Mutations in a minibinder against a Shewanella DUF192 domain-containing protein

The target was a DUF192 domain-containing protein from Shewanella.

Target sequence: MNLISIKSDKGSSIDNVFYANKTLSRLKGLLGQSSLTMQQGLLIAPCNSVHTLGMKFDIDVIFLDKNNKVVKIKTSVKPARMTSCFSSKKVLELASGSAEYNNISIGDLLSW

Starting binder: NKEREELQEMIYETFKGYVSLLAKTIDSPEKFAKAIGNAYEEMLEIIEENNLDEKIQKRMVEARKEAIEEFKERVRKAQ

Predicted complex (target, then binder):
Amino acid sequence: MNLISIKSDKGSSIDNVFYANKTLSRLKGLLGQSSLTMQQGLLIAPCNSVHTLGMKFDIDVIFLDKNNKVVKIKTSVKPARMTSCFSSKKVLELASGSAEYNNISIGDLLSW
Amino acid sequence: NKEREELQEMIYETFKGYVSLLAKTIDSPEKFAKAIGNAYEEMLEIIEENNLDEKIQKRMVEARKEAIEEFKERVRKAQ
């Protein structure tokens, strides 16, 4: 289990993000969870598409390029949906509202 | 190029898996009809936003059609 803290170049921080870079953890994703706190998330790499089938709550989906720059944001994605971004190499899933709360915008650079 | 093909394949495989799971896991025809209709709209958005090659578009269309047939067969066998 790989917990990381993701920081934006605007100074915000999301401190309890799971990093899913192994096949099994990438497939499992957030399945079985009842919610996420505003400090929790899931970073999936490599990845350019996600679906929310089997989830019980909405999420914010942030697409990152190879340099960890935000290239697309989909807020409040409902269960049983799919979204993708061709140029994305990583996907960050957060609690619904977290992108706005942490002032995350397209073009921001994330680090961890 | 090779990287473009790999990225498009990733999108296709995620979409194919998604619609297949809809067909395998939803029991209600009404709920399935809504979900697979939403998947059509999402497919069009994905194609447009990512400028997918025509060959990939056709494969996505076929994956959705296969999911619909898979659902119909599962319901038929359950009767």
């Amino acid at each position: 289990m790989n917990l990381i803290s993701i920081k934006s170049d605007k100074g915000s921080s999301i401190d309890n993000v799971f990093y899913a870079n192994k096949t099994l953890s990438r497939l499992k994703g957030l399945l079985g969870q009842s919610s996420l706190t505003m400090q929790q998330g899931l970073l999936i790499a490599p990845c350019n598409s996600v679906h929310t089938l089997g989830m019980k709550f909405d999420i914010d989906v942030i697409f990152l390029d190879k340099n960890n720059k935000v290239v697309k944001i989909k807020t409040s994605v409902k269960p049983a949906r799919m979204t993708s971004c061709f140029s994305s190499k990583k996907v960050l899933e957060l609690a619904s509202g977290s992108a706005e709360y942490n002032n995350i915008s397209i073009g921001d650079l994330l680090s961890w | 190029n090779k990287e473009r093909e790999e990225l498009q394949e990733m999108i296709y495989e995620t979409f194919k898996g998604y619609v297949s799971l809809l067909a395998k896991t939803i029991d209600s025809p009404e709920k399935f009809a809504k979900a697979i209709g939403n998947a059509y709209e999402e497919m069009l958005e994905i194609i447009e936003e990512n400028n997918l090659d025509e060959k990939i578009q056709k494969r996505m269309v076929e994956a959705r059609k296969e999911a619909i047939e898979e659902f119909k067969e599962r319901v038929r066998k359950a009767q």

All structures and effects described here were computed, and none was measured in an experiment.

Round 1 tested E49Y, in the binder's second helix, and predicted affinity decreased. The mutation exchanged an acid for a neutral aromatic side chain. Neither the starting design nor the variant could be placed on the target with confidence, so no particular contact could account for the drop.

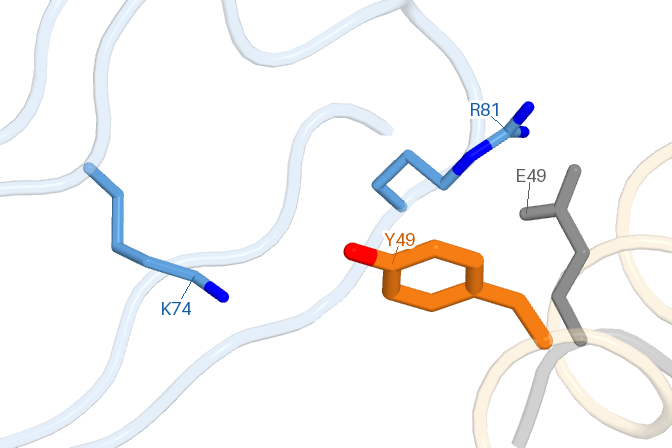
E49Y near target Lys74 and Arg81, with the old binder overlaid on the new pose; in the close-ups the old side chain is gray, the new one orange and the target's residues blue. These views use one predicted model apiece and draw its polar contacts as dashes; a bond that most other predictions lack is treated as absent in the text.

In round 2, I46F also ranked lower than the starting design. It put a rigid ring in place of a branched aliphatic side chain on helix 2. The binding pose was again uncertain before and after, which left the cause open.

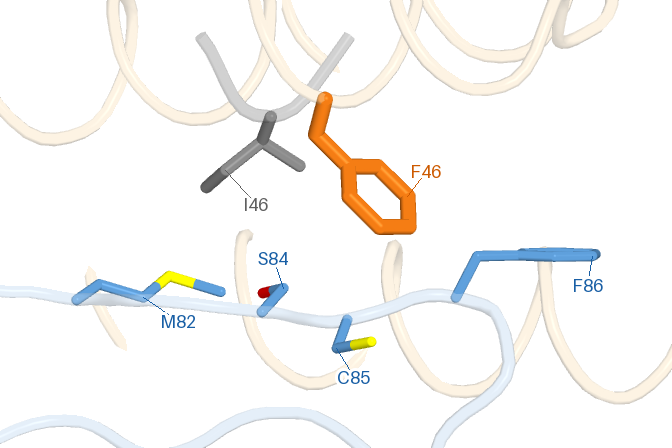
I46F with target Met82, Ser84, Cys85 and Phe86.

Round 3 introduced E42D on the same helix. Predicted affinity increased greatly, and the variant became the baseline. The model now settled on a confident pose, in which binder Asp42 formed a salt bridge with target Arg81, hydrogen-bonded to the backbone of target Met82 and lay against that residue. Glutamate carries the same charge, so the gain probably came from geometry: the shorter, less flexible aspartate may have held its carboxylate at a suitable distance from both partners.

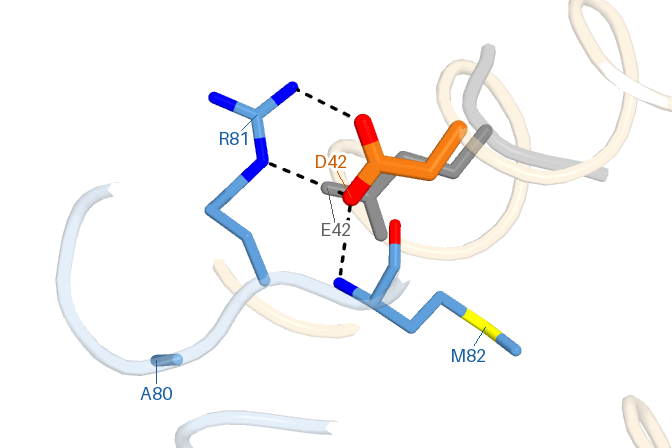
E42D with target Ala80, Arg81 and Met82.

With E49R, in round 4, the design ranked far lower. In the baseline, binder Glu49 formed a salt bridge with target Lys72, whereas the arginine variant had no reliable pose at all. Reversing the charge presumably turned attraction into repulsion. Tyrosine had also done worse here, consistent with a preference for an acid.

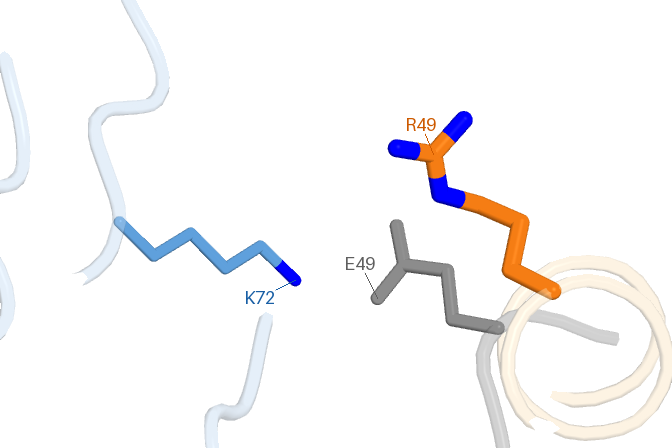
E49R beside target Lys72, with the variant overlaid on the earlier design's pose.

Round 5 moved to helix 1 with Y18F, which increased predicted affinity and was carried forward alongside E42D. Binder Tyr18 had rested against target His51 and Met82. Phenylalanine kept that packing and also reached target Arg81. A hydroxyl is costly to bury without a hydrogen-bonding partner, and removing it may have let the ring sit more comfortably.

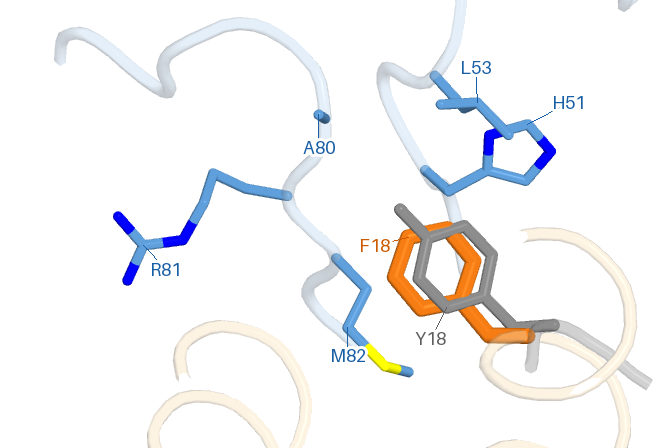
Y18F with target His51, Leu53, Ala80, Arg81 and Met82.

L7G, in round 6, ranked higher and joined the baseline. Leu7, early in helix 1, had packed against target Phe86, while Gly7 made a backbone hydrogen bond to target Asn48, and the pose shifted. Binder Arg4 and Gln8 now met Phe86, and Met10 moved from Phe86 to target Cys47. Binder Thr14 lost contact with Phe86, as did Leu21 with target His51. Glycine usually destabilizes a helix, but here the missing side chain may have allowed a closer approach that outweighed this cost.

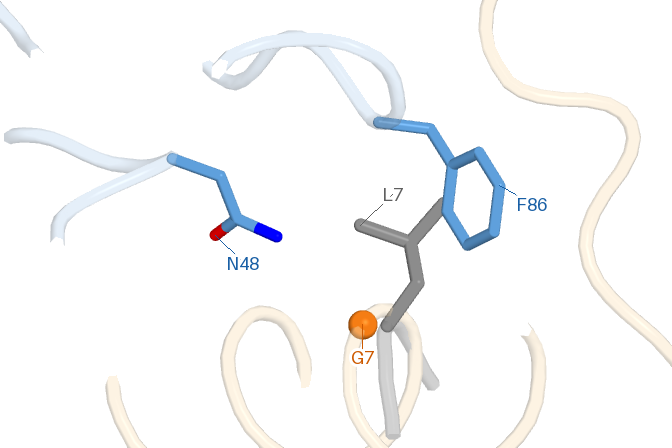
L7G with target Asn48 and Phe86, the old binder overlaid on the new pose.

Round 7 tried E45D on helix 2, and predicted affinity was essentially unchanged, so the baseline kept its glutamate. Glu45 had formed a salt bridge with target Lys74, but aspartate made no lasting contact, probably for lack of reach. That bridge apparently contributed little, as is common for charge pairs exposed to water.

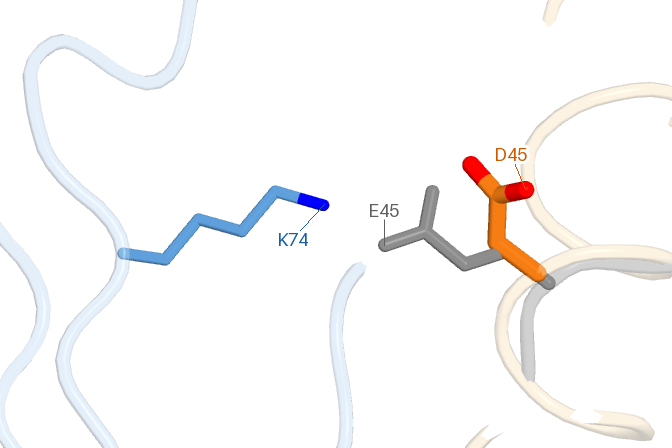
E45D with target Lys74.

N38Y, in round 8, ranked level with the baseline and was not kept. Both asparagine and tyrosine at this helix 2 position lay against target Arg81. An aromatic ring can stack favorably on arginine, but the larger side chain brought no new partner and no evident benefit.

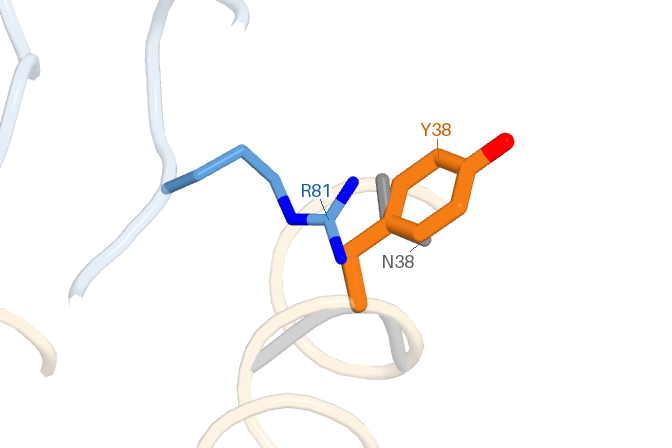
N38Y with target Arg81.

In round 9, I11L made no appreciable difference to the ranking, and isoleucine stayed. Either isomer packed from helix 1 against target Ser84 and Phe86. This patch seemed to accept a medium-sized hydrophobic side chain regardless of where it branched.

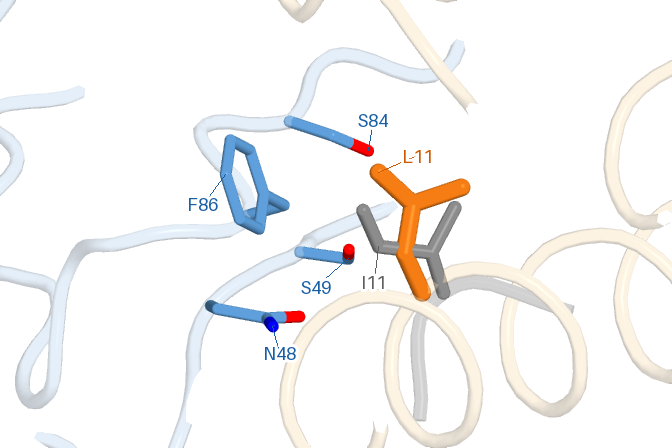
I11L with target Asn48, Ser49, Ser84 and Phe86.

Predicted affinity held steady with M10T in round 10, and the mutation was set aside. Met10, on helix 1, had touched target Cys47 and Asn48, while the shorter threonine reached only Asn48. The contact with Cys47 therefore looked dispensable.

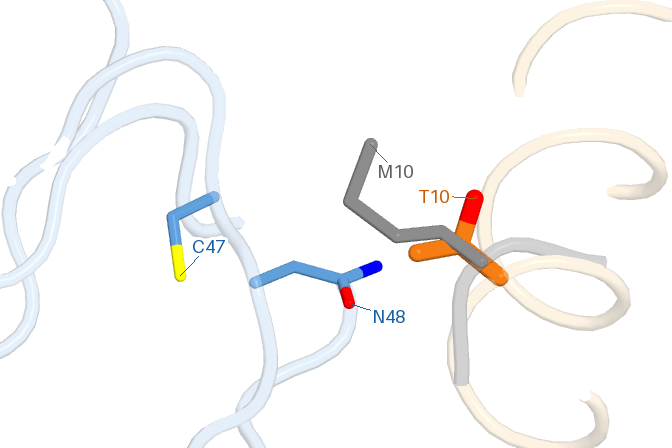
M10T with target Cys47 and Asn48.

Round 11 tested R4Y, near the binder's N-terminus, which ranked about the same as the baseline and was not adopted. Tyrosine packed against target Phe86, as arginine had. Exchanging a positive charge for an aromatic ring gained nothing, which suggested a loose contact at the edge of the interface.

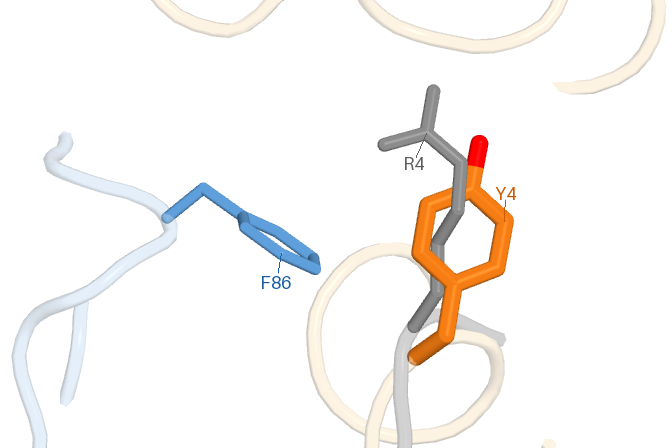
R4Y with target Phe86.

F18L, in round 12, left predicted affinity about where it was, and Phe18 remained. In the shifted pose, the ring contacted target His51, Leu53, Ala80, Arg81 and Met82. Leucine retained only His51 and Leu53, but binder Thr14 gained packing against target Val50 and His51, which may have compensated. Together with the earlier replacement of tyrosine, this pointed to a site that favored a fully nonpolar side chain without requiring a ring.

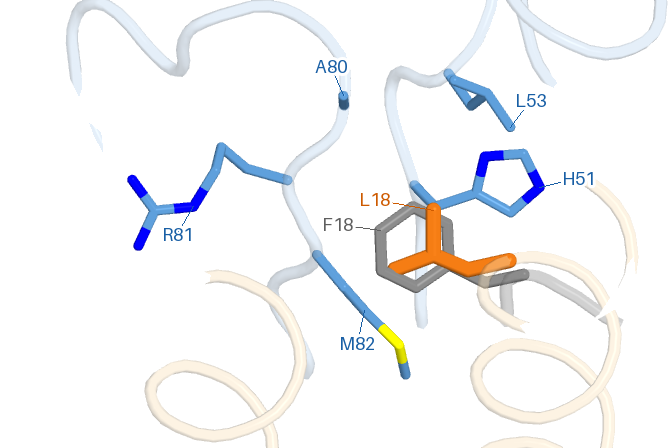
F18L with target His51, Leu53, Ala80, Arg81 and Met82.

Round 13 brought D42K, and predicted affinity decreased sharply, so the baseline kept Asp42. Lysine lost the salt bridge to target Arg81 and the hydrogen bond to the Met82 backbone, and merely rested against Met82. The disruption spread: binder Phe18 came away from Arg81 and Met82, and Asn38 from Arg81. New contacts from binder Thr14 to target Lys22, Ser49 and Val50 did not make up for this. A long, positive side chain was probably repelled by Arg81, and since glutamate had also fared far worse than aspartate, both charge and length appeared to matter.

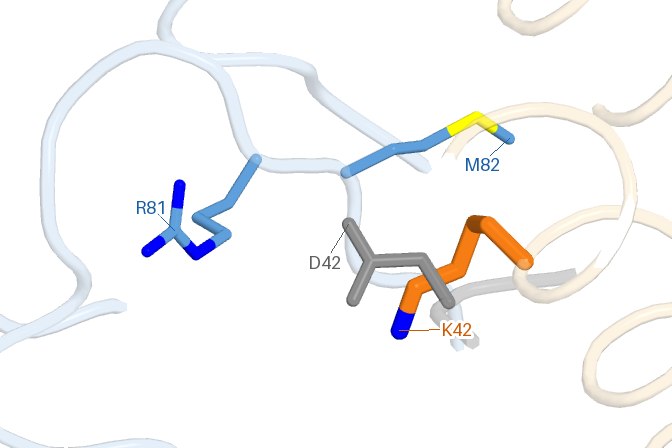
D42K with target Arg81 and Met82.

E3K, in round 14, ranked neither higher nor lower and was not retained. Glu3, at the start of helix 1, had formed a salt bridge with target Lys89, whereas lysine only grazed target Phe86. Unlike the charge reversals at positions 42 and 49, this one was tolerated, perhaps because a side chain at the end of a helix can turn away into solvent.

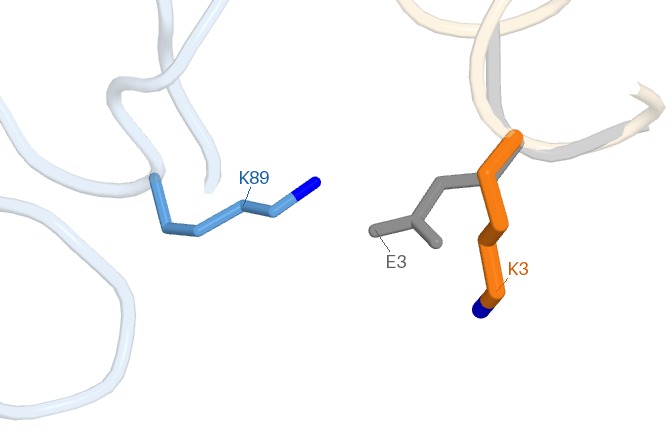
E3K with target Lys89.

Round 15 tested M10Q, with no real change in predicted affinity, and methionine stayed. Glutamine gave up the contact with target Cys47 but kept packing against Asn48 and added a hydrogen bond to it. The new bond may only have replaced those both amides could make with water. As with threonine, the position accommodated a polar residue.

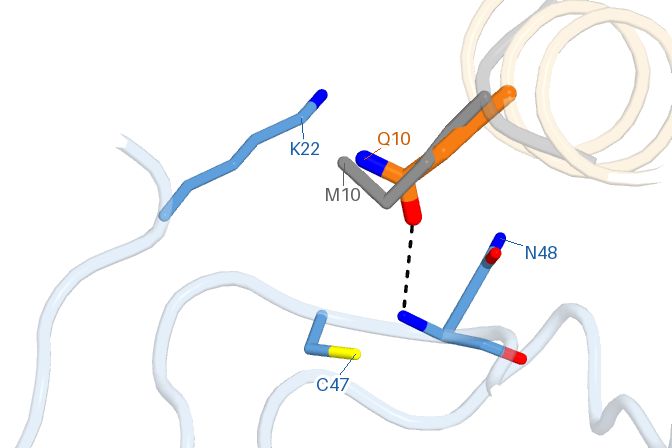
M10Q with target Lys22, Cys47 and Asn48.

In round 16, N50S ranked on a par with the baseline and was not taken forward. Asn50, on helix 2, had packed against target Phe86 and hydrogen-bonded to its backbone. Serine preserved the packing without the bond, which therefore seemed to add little.

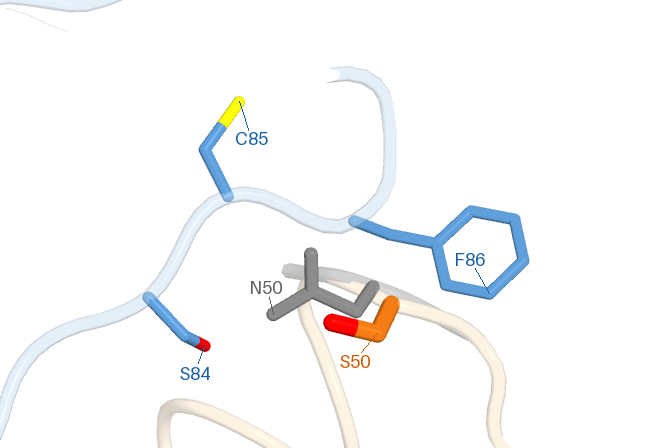
N50S with target Ser84, Cys85 and Phe86.

N38I, in round 17, had little effect on predicted affinity, and Asn38 was kept. Isoleucine lay against target Arg81, just as asparagine and tyrosine had. Polar, aromatic and aliphatic side chains thus all served about equally well at this position.

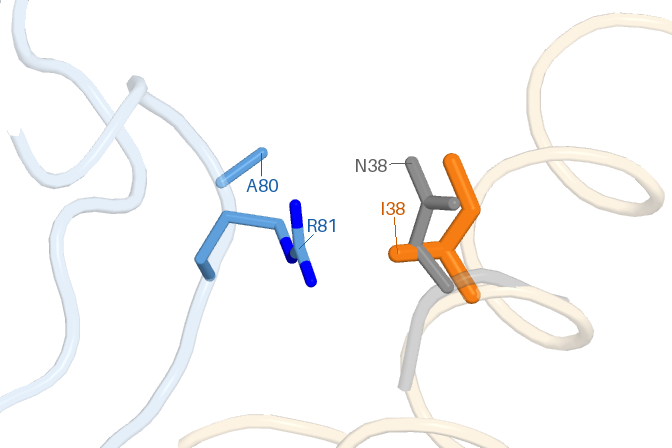
N38I with target Ala80 and Arg81.

Round 18 tried R4Q, and the ranking stayed much the same, leaving the baseline as it was. Glutamine maintained the contact that arginine had made with target Phe86. In agreement with the tyrosine variant, the packing did not appear to depend on a positive charge.

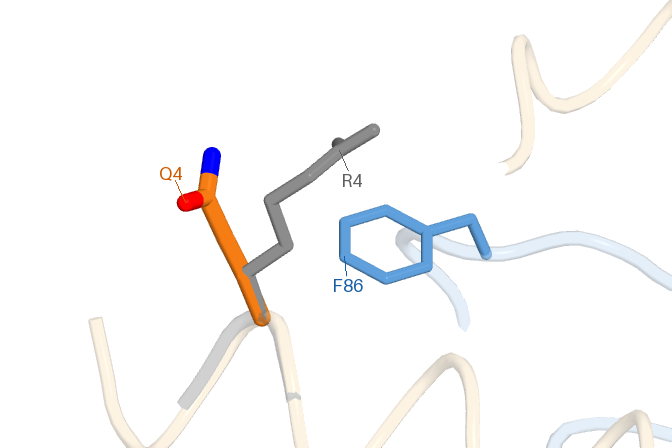
R4Q with target Phe86.

The best design overall was the baseline reached in round 6, L7G+Y18F+E42D. It ranked far higher than the starting design and had a confidently predicted interface.

Final binder: NKEREEGQEMIYETFKGFVSLLAKTIDSPEKFAKAIGNAYEDMLEIIEENNLDEKIQKRMVEARKEAIEEFKERVRKAQ

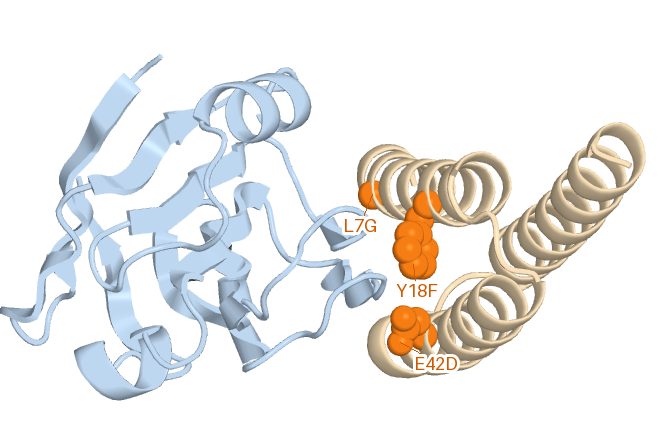
The final complex, with the target in pale blue, the binder in pale orange and the side chains that differ from the start shown as orange spheres.

The predictions favored acids on helix 2 facing the target's basic residues. Most important was a short one, aspartate, at binder position 42, engaging target Arg81 and the Met82 backbone, together with glutamate at position 49 opposite target Lys72. On helix 1, they favored a nonpolar side chain, phenylalanine or leucine, at position 18 against target His51 and Leu53, and glycine over leucine at position 7, next to target Asn48. Isoleucine or leucine at position 11 covered target Ser84 and Phe86. Binder Thr14, Phe15, Leu21, Leu22 and Ile46 supplied further packing, though only Ile46 was varied, and only before the pose was established.

The changes to avoid, by these predictions, were above all a positive charge at binder position 42 or 49 and the longer glutamate at 42. Tyrosine at 18 and leucine at 7 were also disfavored, as were tyrosine at 49 and phenylalanine at 46 in the starting design. Positions 3, 4, 10, 38, 45 and 50 tolerated the substitutions tried, even when a salt bridge or hydrogen bond was lost, so a contact seen in the model did not necessarily contribute to predicted affinity.